# Reshaping a minibinder against PTS glucose transporter subunit IIB

Our starting design was a helical minibinder of 92 residues, which laid its third helix across the strands and neighbouring loops of its target, PTS glucose transporter subunit IIB. All structures and outcomes here were computed, not measured, so real binding may differ.

The target: MLLKDKIKMIFLTIITFGLIWIKWTKMKNSNLENSFYVANKLPFKMEQFYAIIPKESILSISNTHIRTNITVADASKVAIEELQKLKNVTGVVVMSNKISLVLNEYAPVLAQELLKQKGENNV

The starting binder: SMVVAAARALIRRVEAEIRDFRRRLAEEGVTEGIKRRARELGRRLAGRVKTLGEYAAQLNLDDPEQRQVKQEIDAALEKILDFWELAYLVLN

Structure prediction before any mutation:
């Protein structure tokens, strides 16, 4: 089942940029409001991901409902084109110390997998 | 320098485009016209991300002014990411 079928997901993007967005969010439908759908699996292998961004280079991870933010010491060497080839990655933004990937419903899943692999502390 | 001026001009354009979209959204609400605008601006901003990245790669970060321009580029990129989050809500 596609997350977009639950497009009235509650947008509680409280932890990122959400305050103005919360004021603009329409009331969610009742049975969709509590059925927030998160993808179960990534559409690509984590080994493929780490070939592009080595596990040891990752300092911290966070996400919104649609993007995964990855902090690294130096993002200048990251192969943006390889990130763009990952299935369901619809946007890649590389900043000085941060890589933001737009994966929509897969964004929390990627963040969770990255945190799982680094344990609870991002070193 | 030409790269600094080009980057700042593009940043101003990005900010203006996002500001105009937010104003129209506030005035009209979520309409089919606004959805079409969100898609079009989203695609246009993807190209602008690439161009800003190219400008950033040309900066000499030993120069304090160019270090500041890099920070301005990063801030503009954050605004583009915020727009894509808004566009997702509008389209879904």
């Amino acid at each position: 089942m596609l997350l977009k079928d639950k497009i009235k997901m509650i947008f509680l993007t409280i932890i990122t940029f959400g305050l103005i967005w919360i004021k603009w969010t329409k009331m969610k439908n009742s049975n969709l409001e509590n059925s927030f759908y998160v993808a179960n699996k990534l559409p690509f292998k984590m080994e493929q991901f780490y070939a592009i961004i080595p596990k040891e280079s990752i300092l911290s991870i966070s996400n919104t409902h649609i993007r995964t933010n990855i902090t690294v010491a130096d993002a200048s060497k990251v192969a943006i084109e390889e990130l763009q080839k990952l299935k369901n990655v619809t946007g890649v933004v590389v900043m000085s110390n941060k890589i933001s990937l737009v994966l929509n419903e897969y964004a929390p899943v990627l963040a969770q997998e990255l945190l799982k692999q680094k344990g609870e502390n991002n070193v | 320098s030409m790269v600094v001026a080009a980057a700042r001009a593009l940043i101003r354009r990005v900010e203006a485009e996002i500001r105009d979209f937010r104003r129209r959204l506030a005035e009209e609400g979520v309409t089919e016209g606004i959805k079409r605008r969100a898609r079009e601006l989203g695609r246009r901003l993807a190209g602008r991300v690439k161009t800003l990245g190219e400008y950033a790669a040309q900066l000499n970060l030993d120069d304090p002014e160019q270090r500041q321009v890099k920070q301005e580029i990063d801030a503009a990129l954050e605004k583009i990411l915020d727009f894509w989050e808004l566009a997702y809500l509008v389209l879904n």

At the centre, binder Val49, Leu77, Leu81 and Trp84 gathered around target Val93. Alongside them ran an acidic stripe: binder Asp74 hydrogen-bonded to target Ser96, while binder Glu78, Asp82 and Glu85 paired with target Arg67. We'll compare each mutant with the best design so far, called the reference.

## 1. Y55R+D74E

Binder Tyr55 had no lasting contact, while Asp74 rested on target Met95 and bonded to Ser96. Predicted engagement of the target waned, and the start remained the reference. No reliable pose emerged. Perhaps the longer glutamate overshot the serine, though Y55R could share the blame.

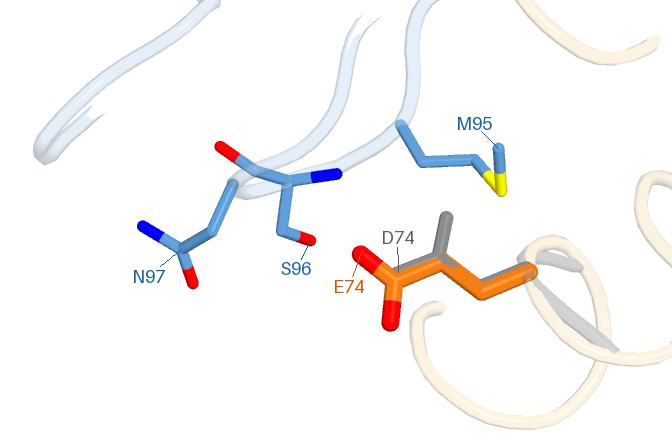
D74E overlaid on the earlier pose near target Met95 and Ser96, with the old side chain gray, the new orange and target residues blue. In every panel, a dashed line is a polar contact in that particular model; the discussion ignores those that don't recur across predictions.

## 2. L77M+E78I+L81W+L86S

Binder Leu77 and Leu81 shared target Val93, Glu78 paired with target Arg67 and Lys98, and binder Leu86 had no steady partner. The prediction read as a worse binder, and the mutant was dropped. Its placement was uncertain. Tryptophan may have crowded the centre, and isoleucine could not have kept the salt bridges.

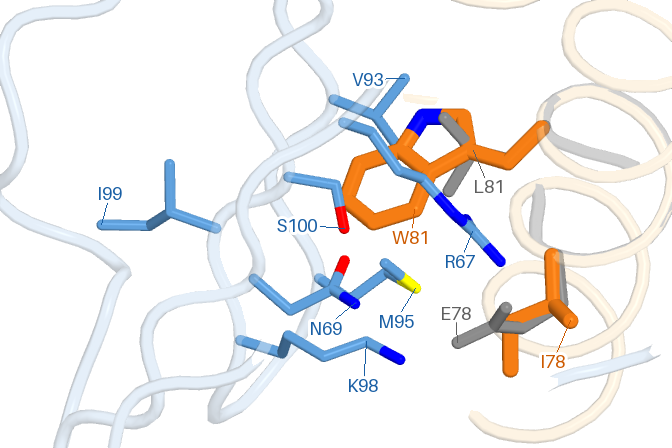
L81W and E78I on the earlier pose, facing target Arg67, Val93, Met95 and Lys98.

## 3. G53Q

Gly53, in the binder's second helix, made no steady contact. What G53Q did to predicted binding was strengthen it greatly, and this became the reference. The pose shifted, and Gln53 hydrogen-bonded to the backbone of target Val94. Its amide probably supplied an extra anchor on a strand that glycine, lacking a side chain, had left unused.

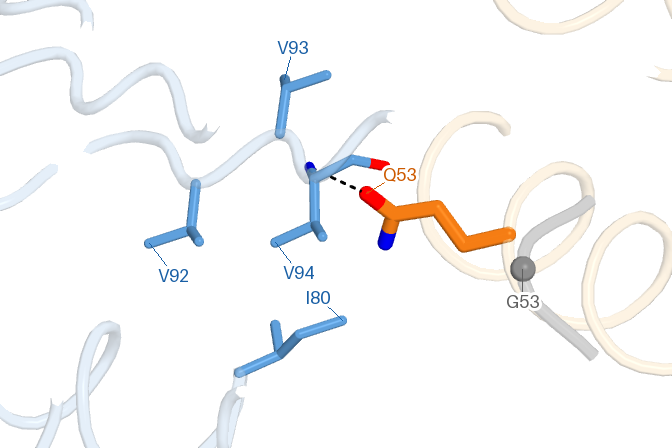
G53Q beside target Val92, Val93 and Val94.

## 4. A46F

Ala46, on the same binder helix, also lacked a regular partner. Modelled engagement fell sharply, so the reference stood. The new ring only grazed target Thr90 and Gly91, and the binder moved. The added bulk may have disturbed this particular fit while offering little packing in return.

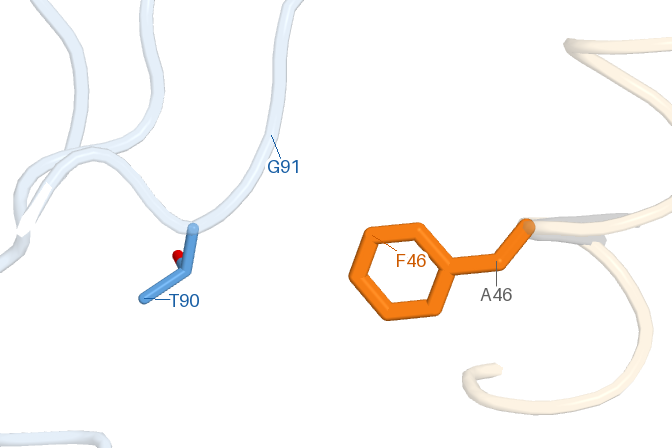
A46F near target Thr90 and Gly91, with the old binder laid onto the new pose.

## 5. V49G+L81M

Binder Val49 touched target Val93, and Leu81 lay against target Arg67, Val93 and Ser100. The forecast was a much worse binder, and neither mutation was kept. The model found no convincing arrangement. Glycine removes a hydrophobic side chain and tends to loosen helices, so the cluster around target Val93 plausibly suffered.

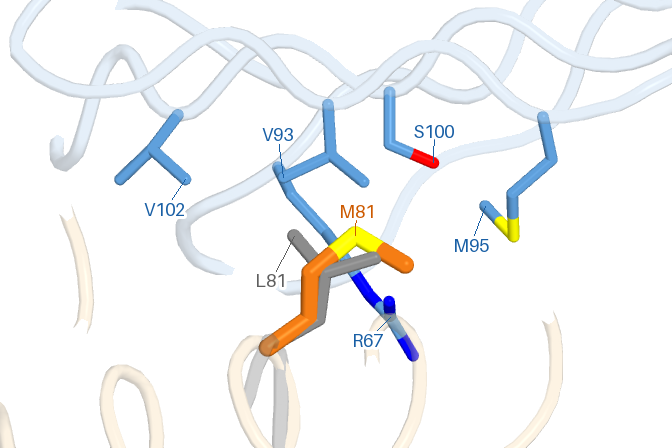
L81M on the earlier pose, among target Arg67, Val93 and Ser100.

## 6. D74Q+E78Q+E85P+Y88R

The three binder acids held target Ser96, Lys98, Arg67 and Thr64 between them, while Tyr88 leaned on target Ile66 and Asn104. These mutations weakened computed binding severely and were discarded. There was no dependable pose to inspect. Removing three acids and adding arginine probably suited this basic patch poorly, and proline may have distorted the helix.

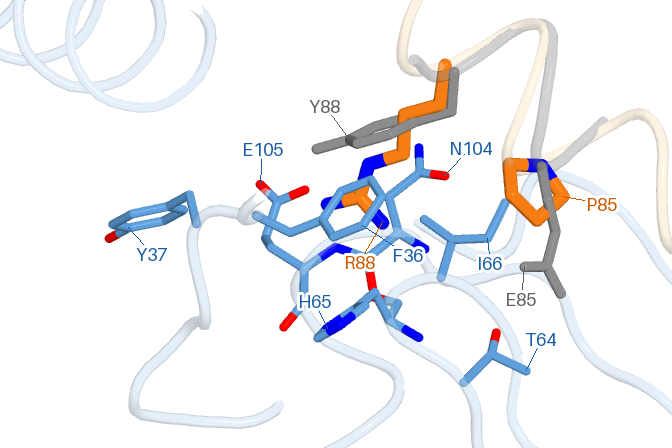
Y88R and E85P on the earlier pose, near target Thr64, Ile66 and Asn104.

## 7. D74H+E78D+L81I+L89Y

Binder Asp74 and Glu78 both touched target Met95, Leu81 covered target Val93, and binder Leu89 had no steady contact in this reference. Predicted engagement dropped steeply, leaving the reference in place. The mutant could not be placed with confidence. Altered reach and shape at three contact positions may explain that, but we cannot separate their effects.

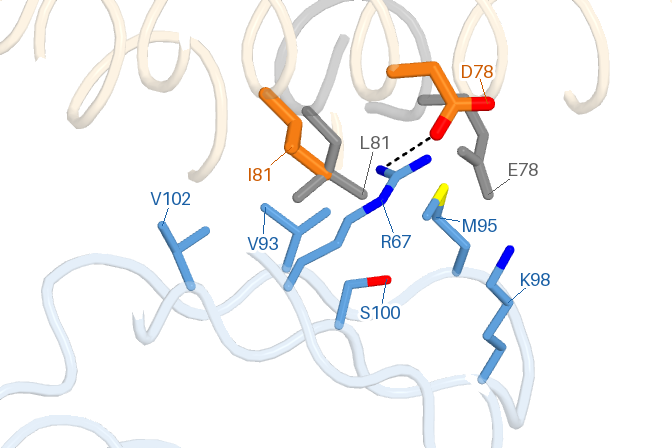
L81I and E78D opposite target Arg67, Val93, Met95 and Lys98.

## 8. D74A

Here binder Asp74, the partner of target Met95 and Ser96, changed alone. The computed verdict was a far poorer binder, and aspartate stayed. No trustworthy pose remained. Alanine sits comfortably in helices, so the likely cost was the missing carboxylate and its hydrogen bond to the target loop.

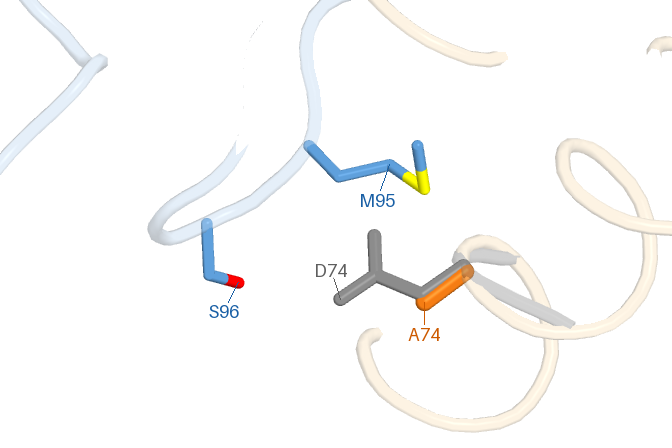
D74A on the earlier pose, beside target Met95 and Ser96.

## 9. R43E+R44K+Q53G+E85D

Binder Arg43 and Arg44 had no stable contacts. Gln53 held the backbone of target Val94, and Glu85 met target Thr64, Ile66 and Arg67. The expected effect on binding was to weaken it, and the set was rejected.

In a different pose, Asp85 kept target Thr64 and Arg67 and added a backbone hydrogen bond with target His65, while Gly53 merely brushed target Leu12. Losing the glutamine anchor seems the likeliest cause, given what it had brought alone.

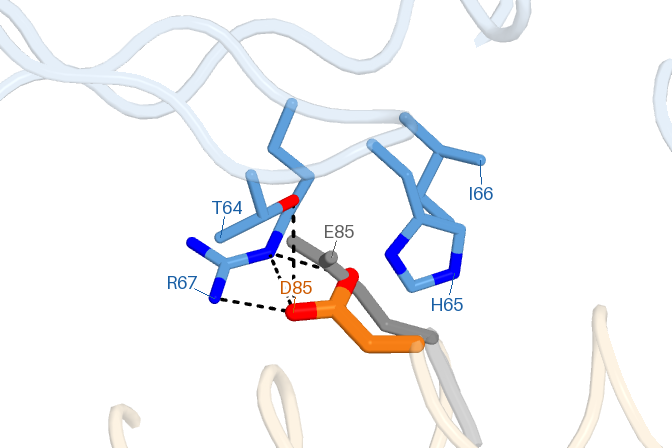
E85D near target Thr64, His65 and Arg67, with the old binder laid onto the new pose.

## 10. W84L

Binder Trp84 lay over target Val93 and Val102. Engagement, as modelled, waned greatly, and the reference was unchanged. Leucine scarcely reached target Ile66, the pose shifted, and binder Val49 lost target Val93. In this setting, the large ring may have helped keep the hydrophobic cluster seated.

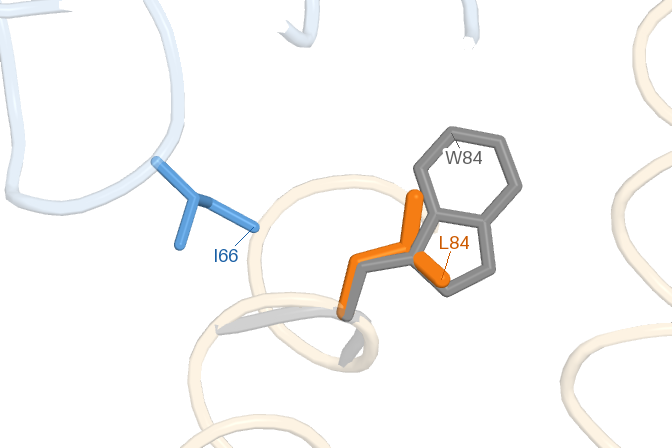
W84L beside target Ile66, with the old binder laid onto the new pose.

## 11. A5R+A46F+K50P+E85D

Of these binder residues, only Glu85 had steady partners, target Thr64, Ile66 and Arg67. The prediction read as a better binder, and all four mutations entered the reference.

Asp85 again held target Thr64, His65 and Arg67, while the other new residues made no lasting contact. As the pose shifted, Leu81 gained target Met95 and Tyr88 gained target His65, although Glu78 lost its bridge to target Arg67 and Lys70 its hydrogen bond to target Ser96.

Notice that A46F had hurt alone, and E85D had appeared in a losing set. Perhaps the shorter acid fitted the loop well with binder Gln53 present, or proline adjusted the second helix, but no single mutation can take the credit.

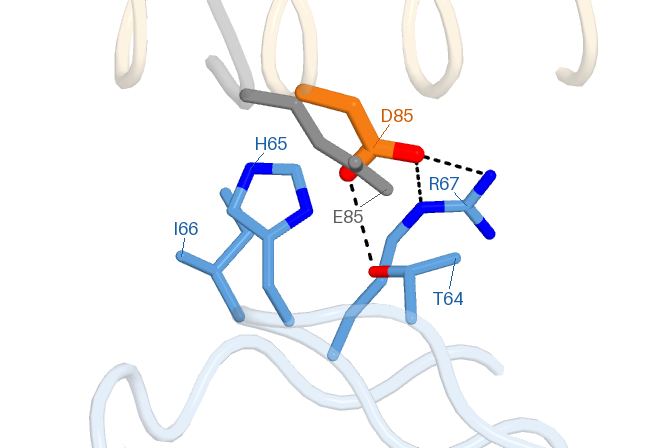
E85D against target Thr64, His65, Ile66 and Arg67.

## 12. D85N

Binder Asp85 now bonded to target Thr64 and His65 and formed a salt bridge with Arg67. What D85N did to predicted binding was weaken it drastically, so aspartate remained. The pose became unreliable. Because asparagine is nearly the same size but neutral, this points to the charge facing target Arg67.

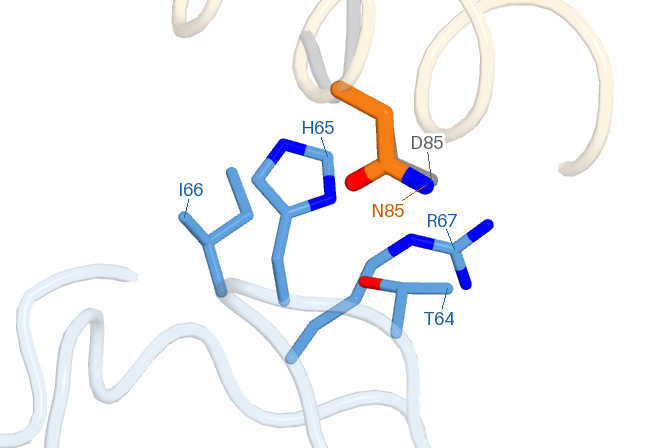
D85N on the earlier pose, near target Thr64, His65 and Arg67.

## 13. D74L+D85E

Binder Asp74 bonded to both the backbone and side chain of target Ser96, while Asp85 held target Thr64, His65 and Arg67. Computed engagement declined steeply, and the pair was set aside. No clear pose was found. Leucine's side chain cannot hydrogen-bond, which could suffice as an explanation, so we learn little about the return to glutamate.

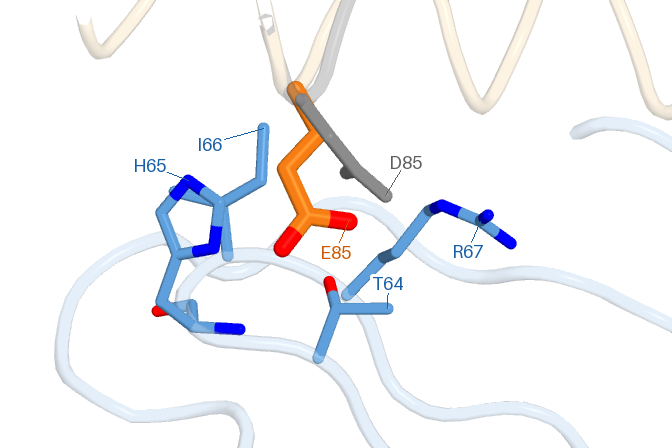
D85E on the earlier pose, beside target Thr64, His65 and Arg67.

## 14. L81M+D85Y

Binder Leu81 sat among target Arg67, Val93, Met95 and Ser100, and binder Asp85 paired with that same arginine. This was expected to be a much worse binder, and it went no further. The model could not settle on a placement. As with asparagine, losing the charge probably mattered, though tyrosine's bulk or methionine's flexibility may have contributed.

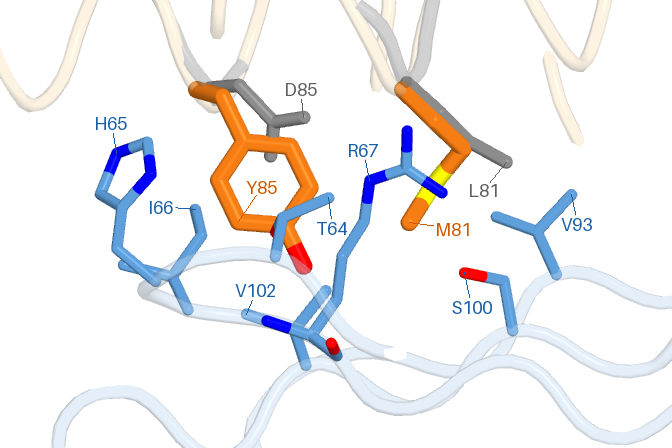
D85Y and L81M on the earlier pose, facing target Thr64, Arg67 and Val93.

## 15. E78D+D82Q+Y88D+L89K

Binder Glu78 paired with target Lys98, and Asp82 with target Arg67. Binder Tyr88 and Leu89 both touched target His65. Together the mutations weakened modelled binding greatly, and none was retained.

In the shifted pose, Asp78 still reached target Lys98, and binder Asp88 and Lys89 still met target His65. But Gln82 hardly touched target Arg67, Trp84 lost target Val93, and Asp85 lost its backbone bond with target His65. The missing salt bridge and looser packing probably outweighed the new hydrogen bonds, including one from Asp88 to that histidine.

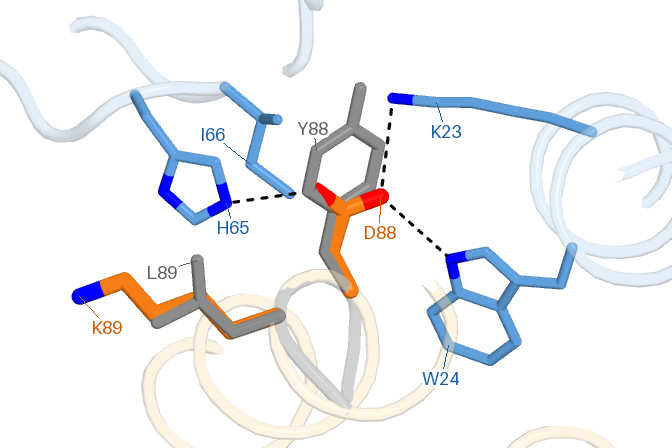
Y88D and L89K near target His65 and Ile66, with the old binder laid onto the new pose.

## 16. W84L+L91Q

Binder Trp84 still covered target Val93 and Val102, whereas binder Leu91 had no steady contact. Predicted engagement intensified, and this mutant became the reference.

Leu84 only skimmed target Ile66, and binder Gln91 found no partner. The pose shifted, restoring the hydrogen bond from Lys70 to target Ser96, while Leu81 lost target Met95 and Asp85 its backbone bond with target His65. These contacts do not readily explain the gain. W84L alone had been very costly, so the difference may lie in L91Q, the mutations adopted in between, or both.

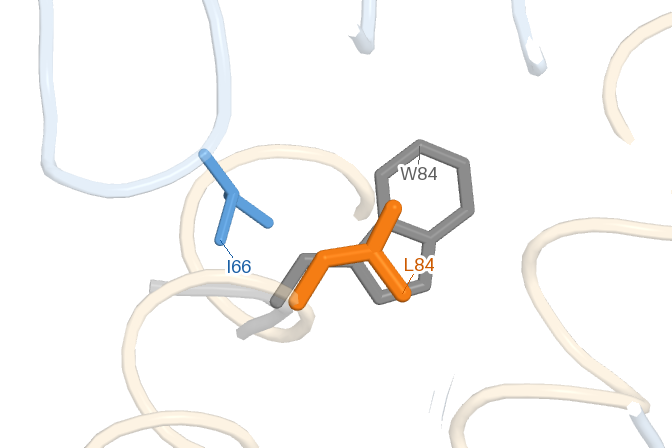
W84L next to target Ile66, with the old binder laid onto the new pose.

## What this target wants from a binder

That last mutant was the best overall, carrying A5R+A46F+K50P+G53Q+W84L+E85D+L91Q. It was predicted to bind far better than the start, with a confidently modelled interface in which binder Phe46 rested on target Gly91.

Its sequence: SMVVRAARALIRRVEAEIRDFRRRLAEEGVTEGIKRRARELGRRLFGRVPTLQEYAAQLNLDDPEQRQVKQEIDAALEKILDFLDLAYLVQN

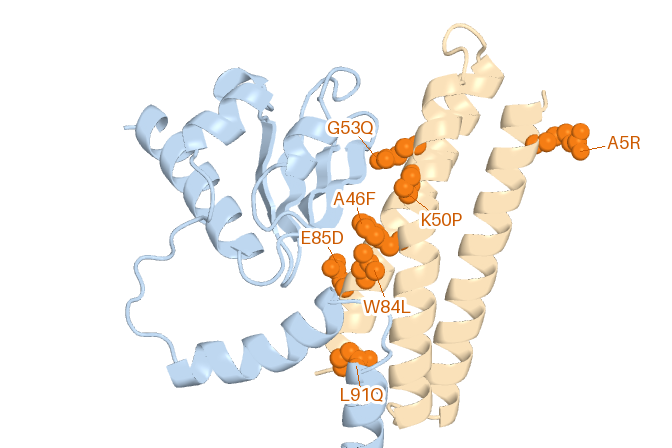
The final complex, with the target pale blue, the binder pale orange and side chains that differ from the start as orange spheres.

So what did the predictions favor? At the centre, they favored aliphatic side chains, with binder Val49, Leu77 and Leu81 around target Val93. Around these they favored polar anchors: glutamine at 53 for the backbone of target Val94, aspartate at 74 for target Ser96, and an acid at 85, aspartate in the best design, for target Thr64 and Arg67. Single mutations supported each of those three anchors.

The best design also kept Lys70 on target Ser96, Glu78 on target Lys98, Asp82 on target Arg67, and Tyr88 on target His65 and Ile66. Like the central residues, these were never tested alone.

The predictions argued against neutralizing the acidic stripe, removing the glutamine or reshaping the central cluster. At binder positions 46 and 84, the same mutation appeared in both a loss and a gain, so judge those choices within the design that carries them.